# Antibody changes against an AlpA family phage regulatory protein

A phenylalanine near the target's C terminus sits among side chains from both variable domains of the starting antibody Fv. The target is an AlpA family phage regulatory protein from Pseudohongiella sp., and the sequence may cover just one domain.

Target sequence: MNQSTPIHLLRMPDVTKRMGVSKATIYNMINEGTFPPPVKLGERTSVFPEHEVAKLQTAIIAGASNEEVKQIVISIQETRKFGH

Starting Fv: VH: QVQLLESGGKLVKPGGSLRLSCAASGFKLQKYGMIWIRQAPGKGLEWISYINLFTRNSIYADSLMGRFTISRDNAKNSLYLQMNSLRTEDTAVYYCARLSYIYASPGSGKFVLDHWGQGTLVTVSS VL: DIVMTQSPLSLPVTPGEPASISCRSSQSLVDSNGNTDLEWYLQKPGQSPQLLIYLASNRFSGVPDRFSGSGSGTDFTLKISRVEAEDAGVYYCMQSLQRLFTFGGGTKVEIK

The predicted pose of the binder on its target:
């Protein structure tokens, strides 16, 4: 059943803790297409939906290749644009 | 080389049904969102349906009034459009198109329709 | 729905001369990231539509530099600096801001 789950929005410090990497590494992954870009809440605030970060963590832990991770990021971007 | 080929368009009577196919080659259909677009004679292009690349979630234009169903068969690398309760205003050339993500700059990109089929003509007439 | 209006409907052009196609949207196409969500497509006679320009001004891979797009907000222009015979066809603008993408009515470019 698709039950509505509260959406948690993470700031960059939370993302770095979750992923165990530096802020610079997260931005490098965004540039390479292996991490979804932040969502802007205004001109100064960038956030990351927690469920998207968790999806990438799960895939990486399961041994997803770089190409598989890029495809997941594209899927995330498509879901943001075309939604449910 | 990426190719999309629509088929199944023909003359049908109002109230009839028709299934269109779109055969993909040169890429795996399951890696892309897919769209049906139609163009009535003398009119512009209309995005009528979309299907997600993984979840098979789909979106339809309100103008279809629930009469059409988009689907895909990844094993056959094909996209389908089931059209029911056809009306004369459904007369059009029907295109399938591939939704691709392209980068404008590092980390920033856009979904575009980078490949289209050549279209198949559906005529709904008494 | 966002309404896209193109002009002219038909544009006869002498080879080597410039061409300009106008497109207007019923609302701004600037998205939350500041990008302008407008594309241009060309359908040559007997061929599938092909992408020319995305994000209002970016040429798609393989598109000659004689094609340029401009505009922001609601008014957009596609220019061909020196029209060639192979440029004949119907040009469409498309908004990609809202998920049911909508197209202009097309501009038929004819080579005289």
């Amino acid at each position: 059943m698709n039950q509505s789950t509260p959406i948690h929005l993470l700031r960059m410090p939370d993302v770095t803790k979750r992923m165990g990497v530096s802020k610079a590494t997260i931005y490098n992954m965004i540039n390479e297409g292996t991490f979804p870009p932040p969502v802007k809440l205004g001109e100064r605030t960038s956030v990351f939906p927690e469920h998207e970060v968790a999806k990438l963590q799960t895939a990486i832990i399961a041994g997803a290749s770089n190409e598989e991770v890029k495809q997941i990021v594209i899927s995330i971007q498509e879901t943001r644009k075309f939604g449910h | 080389q990426v190719q999309l080929l629509e088929s199944g368009g023909k003359l049908v009577k109002p109230g009839g049904s028709l299934r269109l196919s779109c055969a993909a080659s040169g890429f795996k259909l399951q890696k892309y969102g897919m769209i049906w677009i139609r163009q009535a004679p003398g009119k512009g292009l209309e995005w009528i349906s979309y299907i997600n690349l993984f979840t098979r979630n789909s979106i339809y234009a309100d103008s279809l009034m629930g009469r059409f169903t988009i689907s895909r068969d990844n094993a056959k690398n094909s996209l389908y459009l089931q059209m029911n309760s056809l009306r004369t205003e459904d007369t059009a050339v029907y295109y399938c198109a591939r939704l691709s993500y392209i980068y404008a700059s590092p980390g920033s990109g856009k979904f575009v329709l980078d490949h289209w089929g050549q279209g198949t003509l559906v005529t709904v007439s008494s | 729905d966002i309404v896209m209006t193109q002009s002219p409907l038909s544009l006869p052009v002498t080879p080597g001369e410039p061409a300009s196609i106008s497109c207007r949207s019923s609302q701004s196409l600037v998205d939350s990231n500041g990008n302008t969500d407008l594309e241009w497509y060309l359908q040559k006679p007997g061929q599938s539509p092909q992408l020319l320009i995305y994000l209002a001004s970016n040429r798609f891979s393989g598109v000659p530099d004689r094609f340029s797009g401009s505009g922001s907000g609601t008014d957009f222009t596609l220019k061909i600096s020196r029209v060639e015979a192979e440029d004949a066809g119907v040009y469409y603008c498309m908004q990609s801001l809202q998920r049911l993408f909508t197209f202009g009515g097309g501009t038929k470019v004819e080579i005289k």

Every structure and binding effect here is predicted by computer, not measured. Numbering is sequential along each chain and follows no antibody scheme. Antibody residues carry a VH or VL label, and all others belong to the target.

That phenylalanine, F82, meets VH W47, VH Y50, VH I59, VH L99, VH F111, VL R99 and VL F101. Nearby, target E78 and Q77 form hydrogen bonds with VH tyrosines, and K81 with the CDR-L3 backbone. Each round starts from the parent, the best design so far.

## Round 1: VH Y50W, VH I59T and VH Y101F

The sequence containing VH Y50W, VH I59T and VH Y101F is predicted to bind far more loosely than the parent. In the parent's CDR-H2, VH Y50 hydrogen-bonds to target E78 and joins VH I59 against F82. In CDR-H3, VH Y101 lies against I74 and hydrogen-bonds to Q77. The changes remove both tyrosine hydroxyls and shrink a hydrophobic neighbor of F82. No reliable pose emerges, and their effects cannot be separated. All three are dropped.

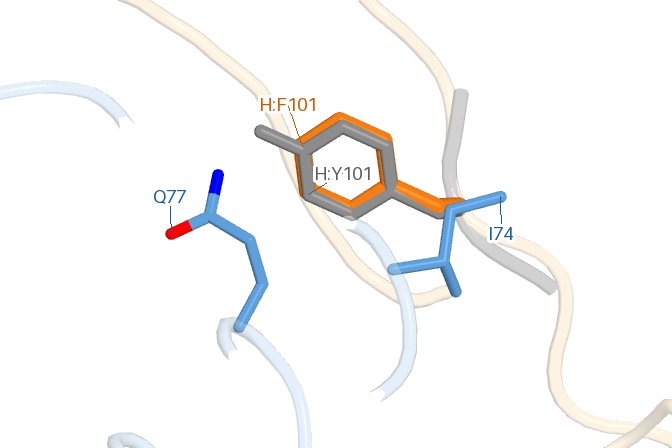
VH Y101F laid onto the parent's pose, with the old side chain in gray, the new one in orange and target I74 and Q77 in blue. Dashes in these pictures mark polar contacts in a single prediction; a bond that most other predictions lack is treated as absent in the text.

## Round 2: VH N57H and VH G107D

With VH N57H and VH G107D, predicted engagement with the target fades. VH N57 in CDR-H2 only grazes target H84, whereas histidine rests against G83 and H84 and hydrogen-bonds to the F82 backbone. In CDR-H3, VH D107 keeps the glycine's faint contact with I30 and N31 but not P37. The contacts do not explain the decline, though replacing glycine may restrict the loop. The parent stays.

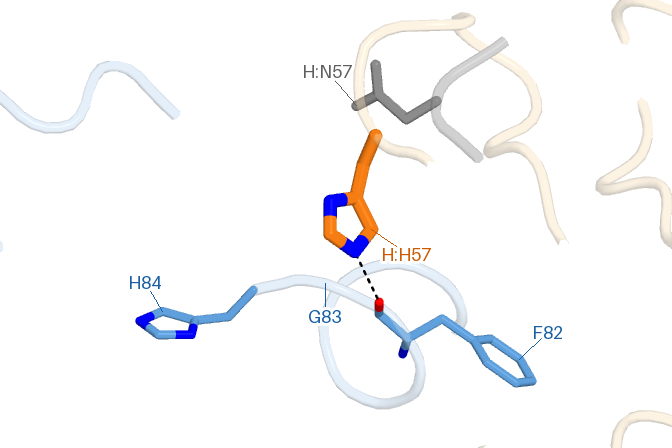
VH N57H beside target F82, G83 and H84.

## Round 3: VH N52H and VL R99E

VH N52H with VL R99E: computed binding deteriorates sharply versus the parent. VH N52 in CDR-H2 only brushes target E78 and T79, while VL R99 in CDR-L3 lies along F82 and hydrogen-bonds to its backbone. The variant cannot be placed with confidence. Glutamate cannot replace arginine as a hydrogen-bond donor, a plausible cost, although this round isolates neither change. The pair is discarded.

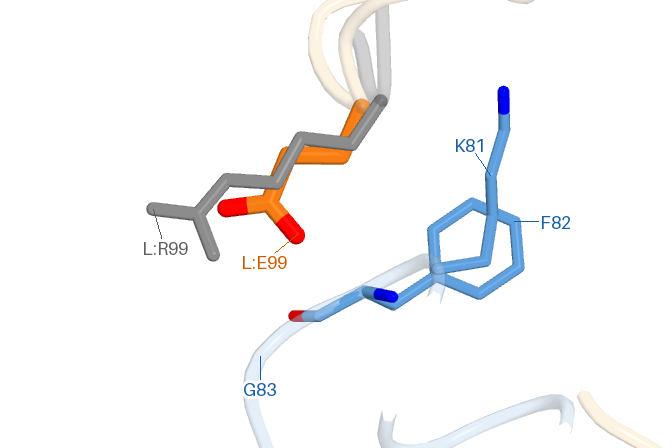
VL R99E with target K81, F82 and G83.

## Round 4: VH F54P, VH Y101I and VL R99S

As a result of VH F54P, VH Y101I and VL R99S, predicted affinity decreases. VH P54 in CDR-H2 still touches target S75. VH I101 keeps I74 but no longer reaches Q77, and VL S99 stays against F82 without the hydrogen bond to its backbone. The shorter reach of these side chains may account for the combined loss. None is kept.

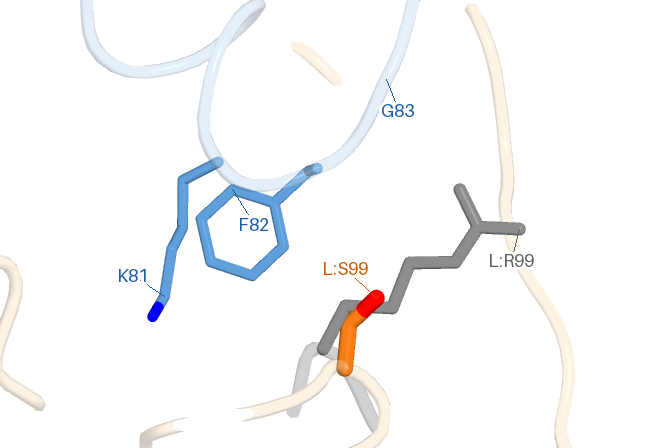
VL R99S near target K81, F82 and G83.

## Round 5: VH F111W

The modelled interface after VH F111W is much less stable. In the parent, this CDR-H3 phenylalanine fits against target I74, Q77, E78 and F82, spanning successive helical turns. Tryptophan gives no dependable pose. It is still aromatic, but its double ring is probably too large for this space. The phenylalanine stays.

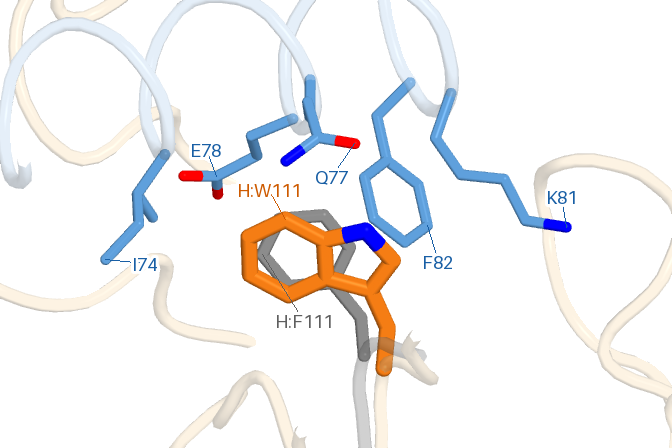
VH F111W among target I74, Q77, E78, K81 and F82.

## Round 6: VH Y50K

In the presence of VH Y50K, predicted binding appears greatly diminished. Lysine might seem a natural partner for acidic target E78, yet the complex has no convincing pose. Tyrosine both hydrogen-bonds to E78 and sets a flat ring against E78 and F82, a double role that a flexible, charged chain probably cannot fill. The change is dropped.

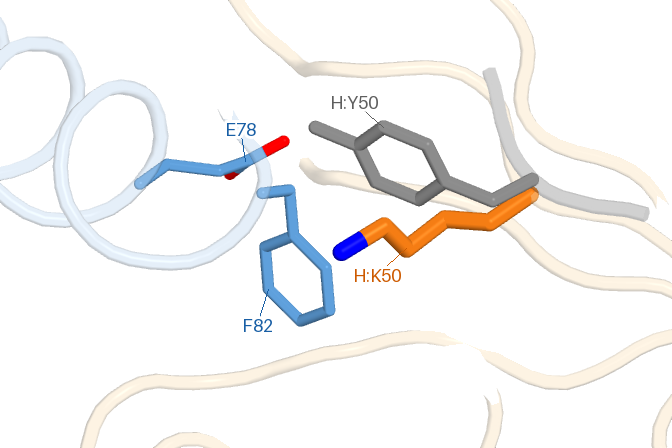
VH Y50K laid onto the parent's pose, with target E78 and F82.

## Round 7: VH F54E

The sequence containing VH F54E is predicted to bind more tightly. The phenylalanine rests on target S75, while the glutamate makes no persistent target contact in this model, so contacts alone do not explain the gain. A charged side chain may suit this polar patch better than a large hydrophobic ring. The variant becomes the parent.

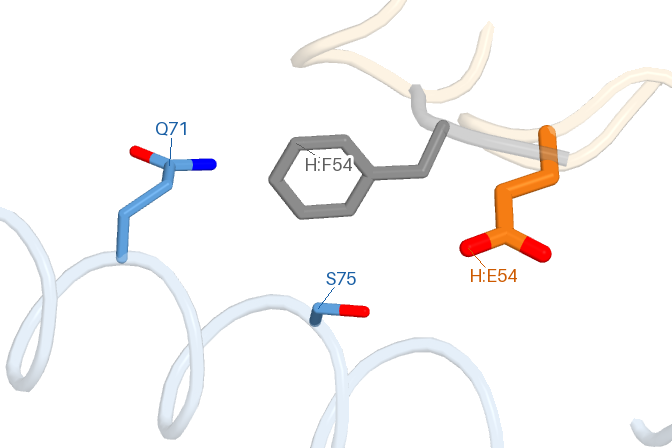
VH F54E with target Q71 and S75.

## Round 8: VH K31N

The VH K31N variant's predicted engagement remains about steady. At this CDR-H1 position, both lysine and asparagine touch target Q71 and hydrogen-bond to it through their backbone. A main-chain bond can survive a side-chain swap, which probably explains the tolerance. The parent keeps lysine.

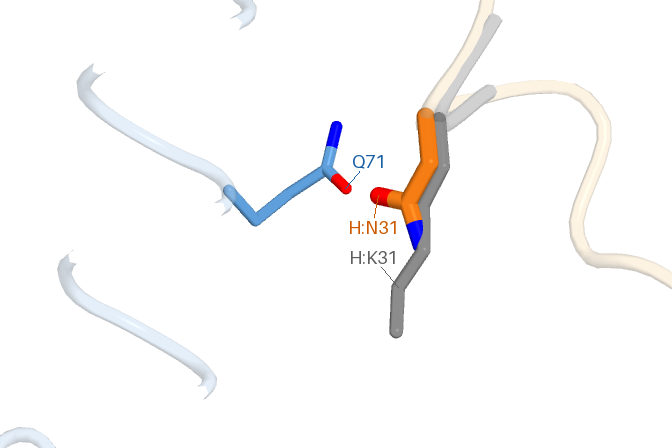
VH K31N beside target Q71.

## Round 9: VH G33D

VH G33D: modelled binding deteriorates severely versus the parent. The backbone of VH G33 in CDR-H1 hydrogen-bonds to target E78, and with aspartate there is no trustworthy pose. Adding a side chain so close to the target could cause crowding, and its negative charge could repel E78. Glycine stays.

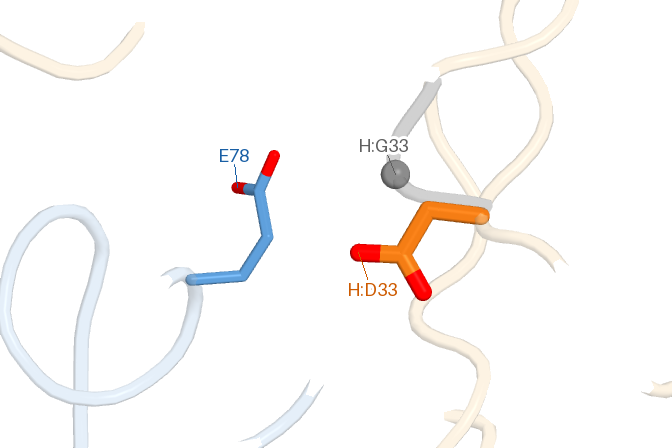
VH G33D next to target E78.

## Round 10: VH P106V

As a result of VH P106V, computed affinity decreases. In the current parent, this CDR-H3 proline only skims target N31. Valine makes fuller contact there, so the contacts offer no reason for the loss. The branched side chain may favor a different loop shape. The parent is unchanged.

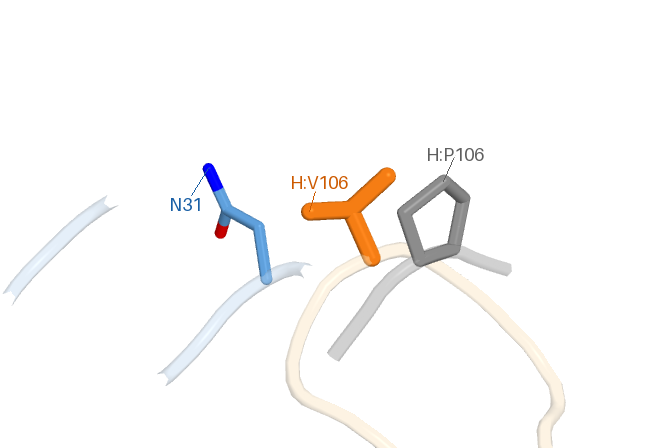
VH P106V beside target N31.

## Round 11: VH N52H and VL L97I

The interface after VH N52H and VL L97I is predicted to be more stable. Where VH N52 hardly reaches target E78, histidine lies against it and hydrogen-bonds to both the side chain and the backbone of T79. VL I97 in CDR-L3 preserves the leucine's backbone bond to K81.

The histidine's new contacts are the likelier source of the gain, though neither change is tested alone. The result also points toward VL R99E as the problem in round 3. Both changes join VH F54E in the parent.

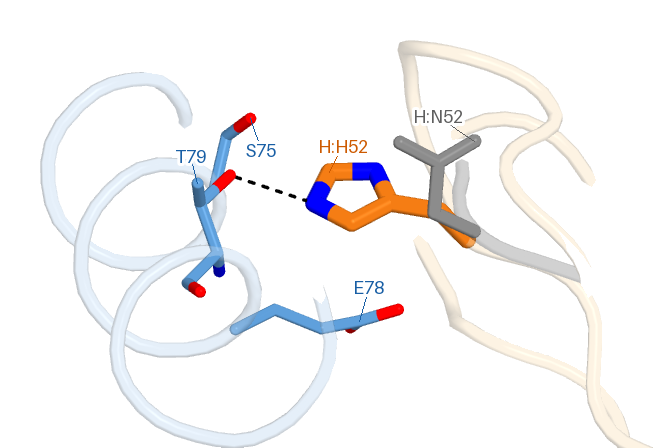
VH N52H with target S75, E78 and T79.

## Round 12: VH H52N, VH E54I and VH P106G

In the presence of VH H52N, VH E54I and VH P106G, computed binding appears much diminished. Returning to asparagine removes the hydrogen bonds to target T79. In this parent, VH E54 now forms a salt bridge with K55 and a hydrogen bond to S75, whereas isoleucine merely leans on S75. VH G106 loses the proline's contact with N31, and the VH L53 backbone loses its bond to E78. Dismantling the polar network of CDR-H2 plausibly drives the decline. The parent stands.

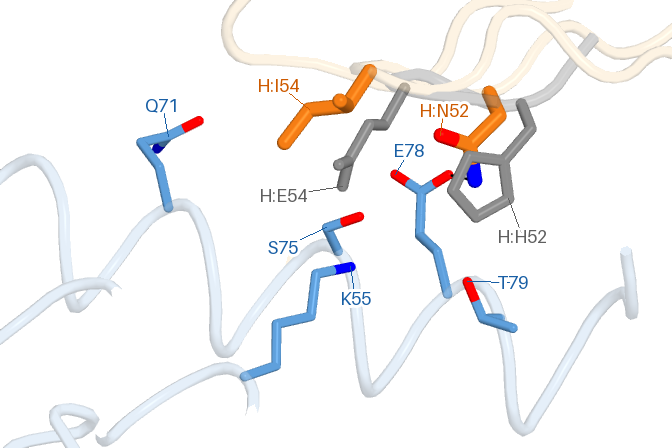
VH H52N and VH E54I with target K55, Q71, S75, E78 and T79.

## Round 13: VH K31Y and VH P106G

The sequence containing VH K31Y and VH P106G is expected to bind more loosely. VH Y31 retains the lysine's contact and backbone bond with target Q71. VH G106 trades the proline's firmer contact with N31 for a light touch on I30 and N31. That trade may matter in this background, but a cost from the tyrosine cannot be excluded. Neither change is kept from this round.

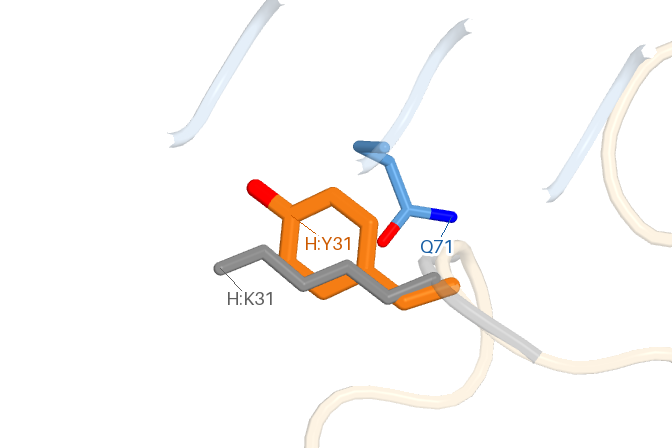
VH K31Y beside target Q71.

## Round 14: VL D37E

The VL D37E variant's modelled engagement holds roughly steady. Neither acid at this CDR-L1 position makes lasting contact with the target. Elsewhere, VH K110 no longer sits close to the similarly charged target K81, but that brings no clear benefit. The parent keeps aspartate.

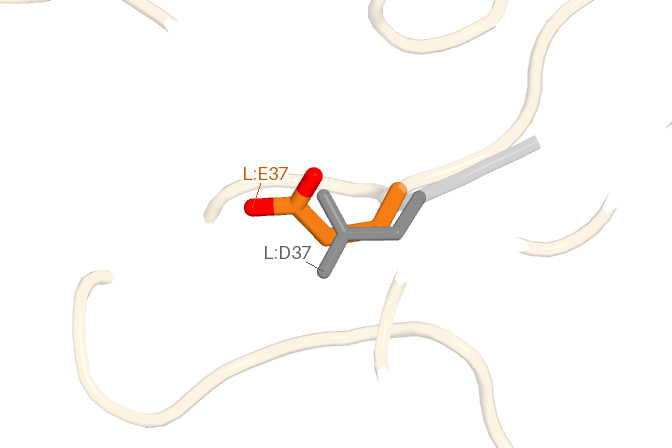
VL D37E, with no target residue close enough to draw.

## Round 15: VH Y50R, VH F111H and VL F101M

VH Y50R, VH F111H and VL F101M together: predicted binding deteriorates steeply. All three original rings, including VL F101 in CDR-L3, contact target F82, and the two VH rings also meet E78. The variant yields no reliable pose. The replacements probably break up the aromatic enclosure around F82, though their individual shares are unknown. All are discarded.

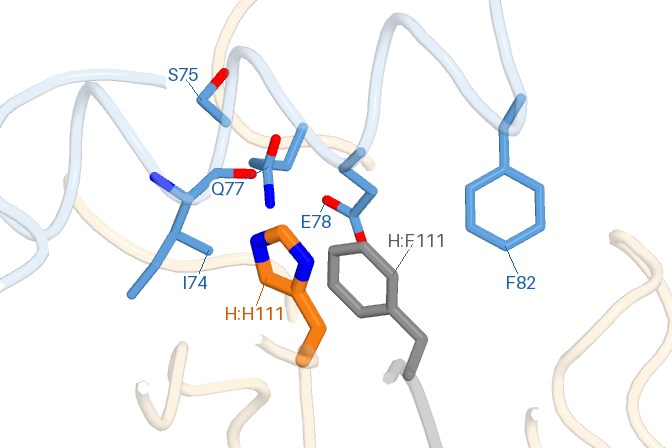
VH F111H among target I74, S75, Q77, E78 and F82.

## Round 16: VH E54D, VH P106G and VL I97F

As a result of VH E54D, VH P106G and VL I97F, expected affinity decreases. Aspartate keeps the charge but loses the links to target K55 and S75, plausibly because it is one methylene shorter. VH G106 only grazes N31, and the VH L53 backbone bond to E78 disappears. VL F97 maintains the backbone bond to K81. No single change can be blamed, and the parent stays.

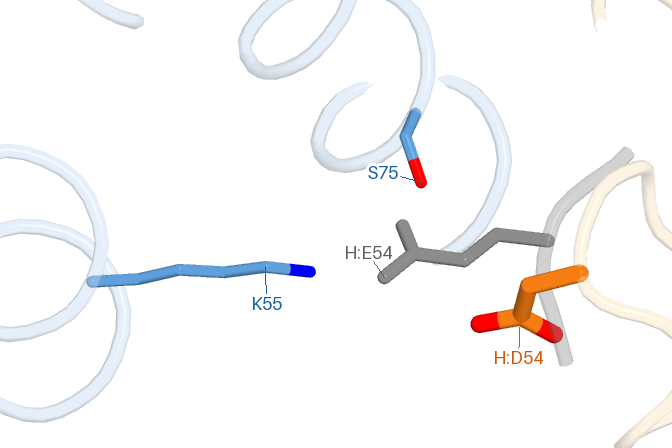
VH E54D with target K55 and S75.

## Round 17: VH P106R and VH F111Y

The computed interface after VH P106R and VH F111Y is far less stable. VH R106 just brushes target I30 and N31, giving up the proline's closer fit to N31. VH Y111 stays against Q77, E78 and F82 and adds hydrogen bonds to the backbone of I74 and E78. Meanwhile, VH G33 loses its bond to E78, and VH H52 its bond to the T79 backbone. Accommodating the hydroxyl may shift the helix at the expense of existing bonds, although the arginine could also contribute. Both are dropped.

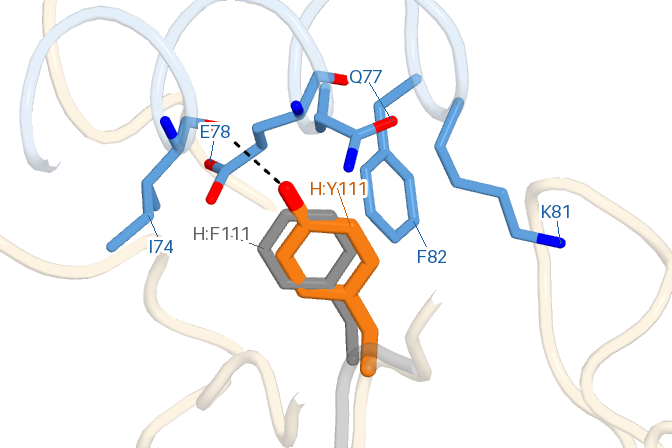
VH F111Y among target I74, Q77, E78, K81 and F82.

## Round 18: VH Y101M, VH Y103L and VH P106G

In the presence of VH Y101M, VH Y103L and VH P106G, predicted binding appears enhanced. All three lie in CDR-H3. VH M101 gives up the tyrosine's hydrogen bond but still lies against target I74 and Q77. VH L103 settles onto target E32 and G33, where tyrosine only skims G33. VH G106 exchanges the proline's contact with N31 for glancing ones with I30, N31 and P37.

The backbones of VH G107 and VH G109 now hydrogen-bond to Q77. VH F111 gains K81 and loses I74, and VH K110 is no longer near the positive charge of K81. This suggests a loop rearrangement that depends on the combination, since VH P106G also occurs in variants that fare worse. All three changes are kept.

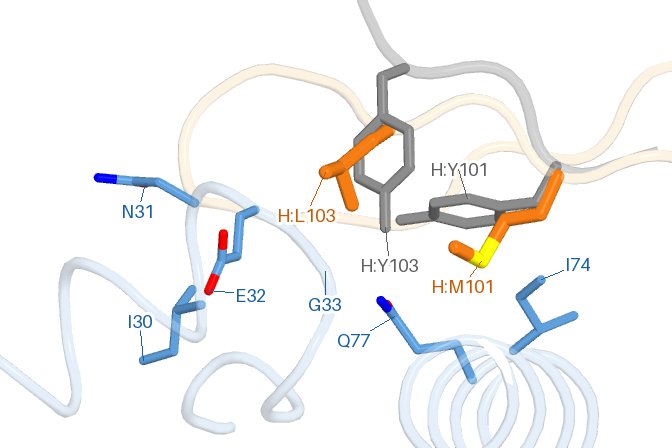
VH Y101M and VH Y103L with target I30, N31, E32, G33, I74 and Q77.

## The resulting design

The best design overall carries VH N52H, VH F54E, VH Y101M, VH Y103L, VH P106G and VL L97I. It is predicted to bind far better than the starting Fv, with a confidently modelled interface.

Final Fv: VH: QVQLLESGGKLVKPGGSLRLSCAASGFKLQKYGMIWIRQAPGKGLEWISYIHLETRNSIYADSLMGRFTISRDNAKNSLYLQMNSLRTEDTAVYYCARLSMILASGGSGKFVLDHWGQGTLVTVSS VL: DIVMTQSPLSLPVTPGEPASISCRSSQSLVDSNGNTDLEWYLQKPGQSPQLLIYLASNRFSGVPDRFSGSGSGTDFTLKISRVEAEDAGVYYCMQSIQRLFTFGGGTKVEIK

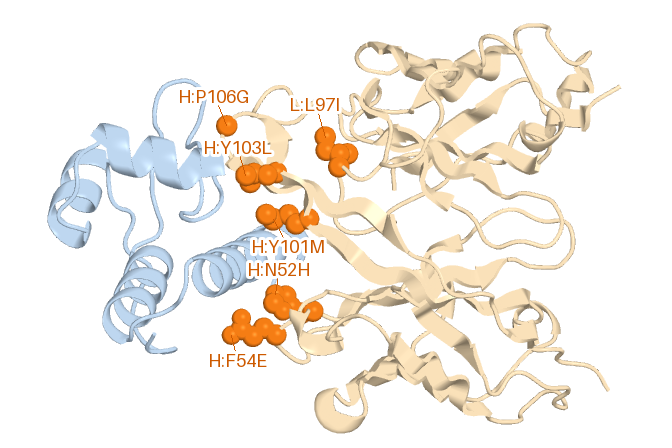
The whole final complex, with the target in pale blue, the Fv in pale orange and side chains that differ from the start as orange spheres.

## What this target wants

The predictions favor an aromatic and aliphatic enclosure for target F82, built from VH Y50, VH I59, VH L99, VH F111 and VL F101, with VL R99 bonding to the F82 backbone. The clearest preferences lie around target E78: tyrosine at VH 50, phenylalanine at VH 111 and glycine at VH 33.

Beside that core, they favor polar side chains with enough reach: histidine at VH 52 for T79, and glutamate at VH 54 for K55 and S75. In CDR-H3, they favor VH M101, VH L103 and VH G106 as a set, with the loop backbone bonding to Q77. VH 31 and VL 97 keep their backbone bonds with every side chain tried.

The models argue against enlarging VH F111, replacing VH Y50 with a positive side chain, or putting an acid at VH 33. Less directly, they disfavor polar rings at VH 111, losing VL R99 and shortening VH E54. Added contacts do not by themselves improve predicted binding, particularly when existing bonds to E78 and T79 are lost.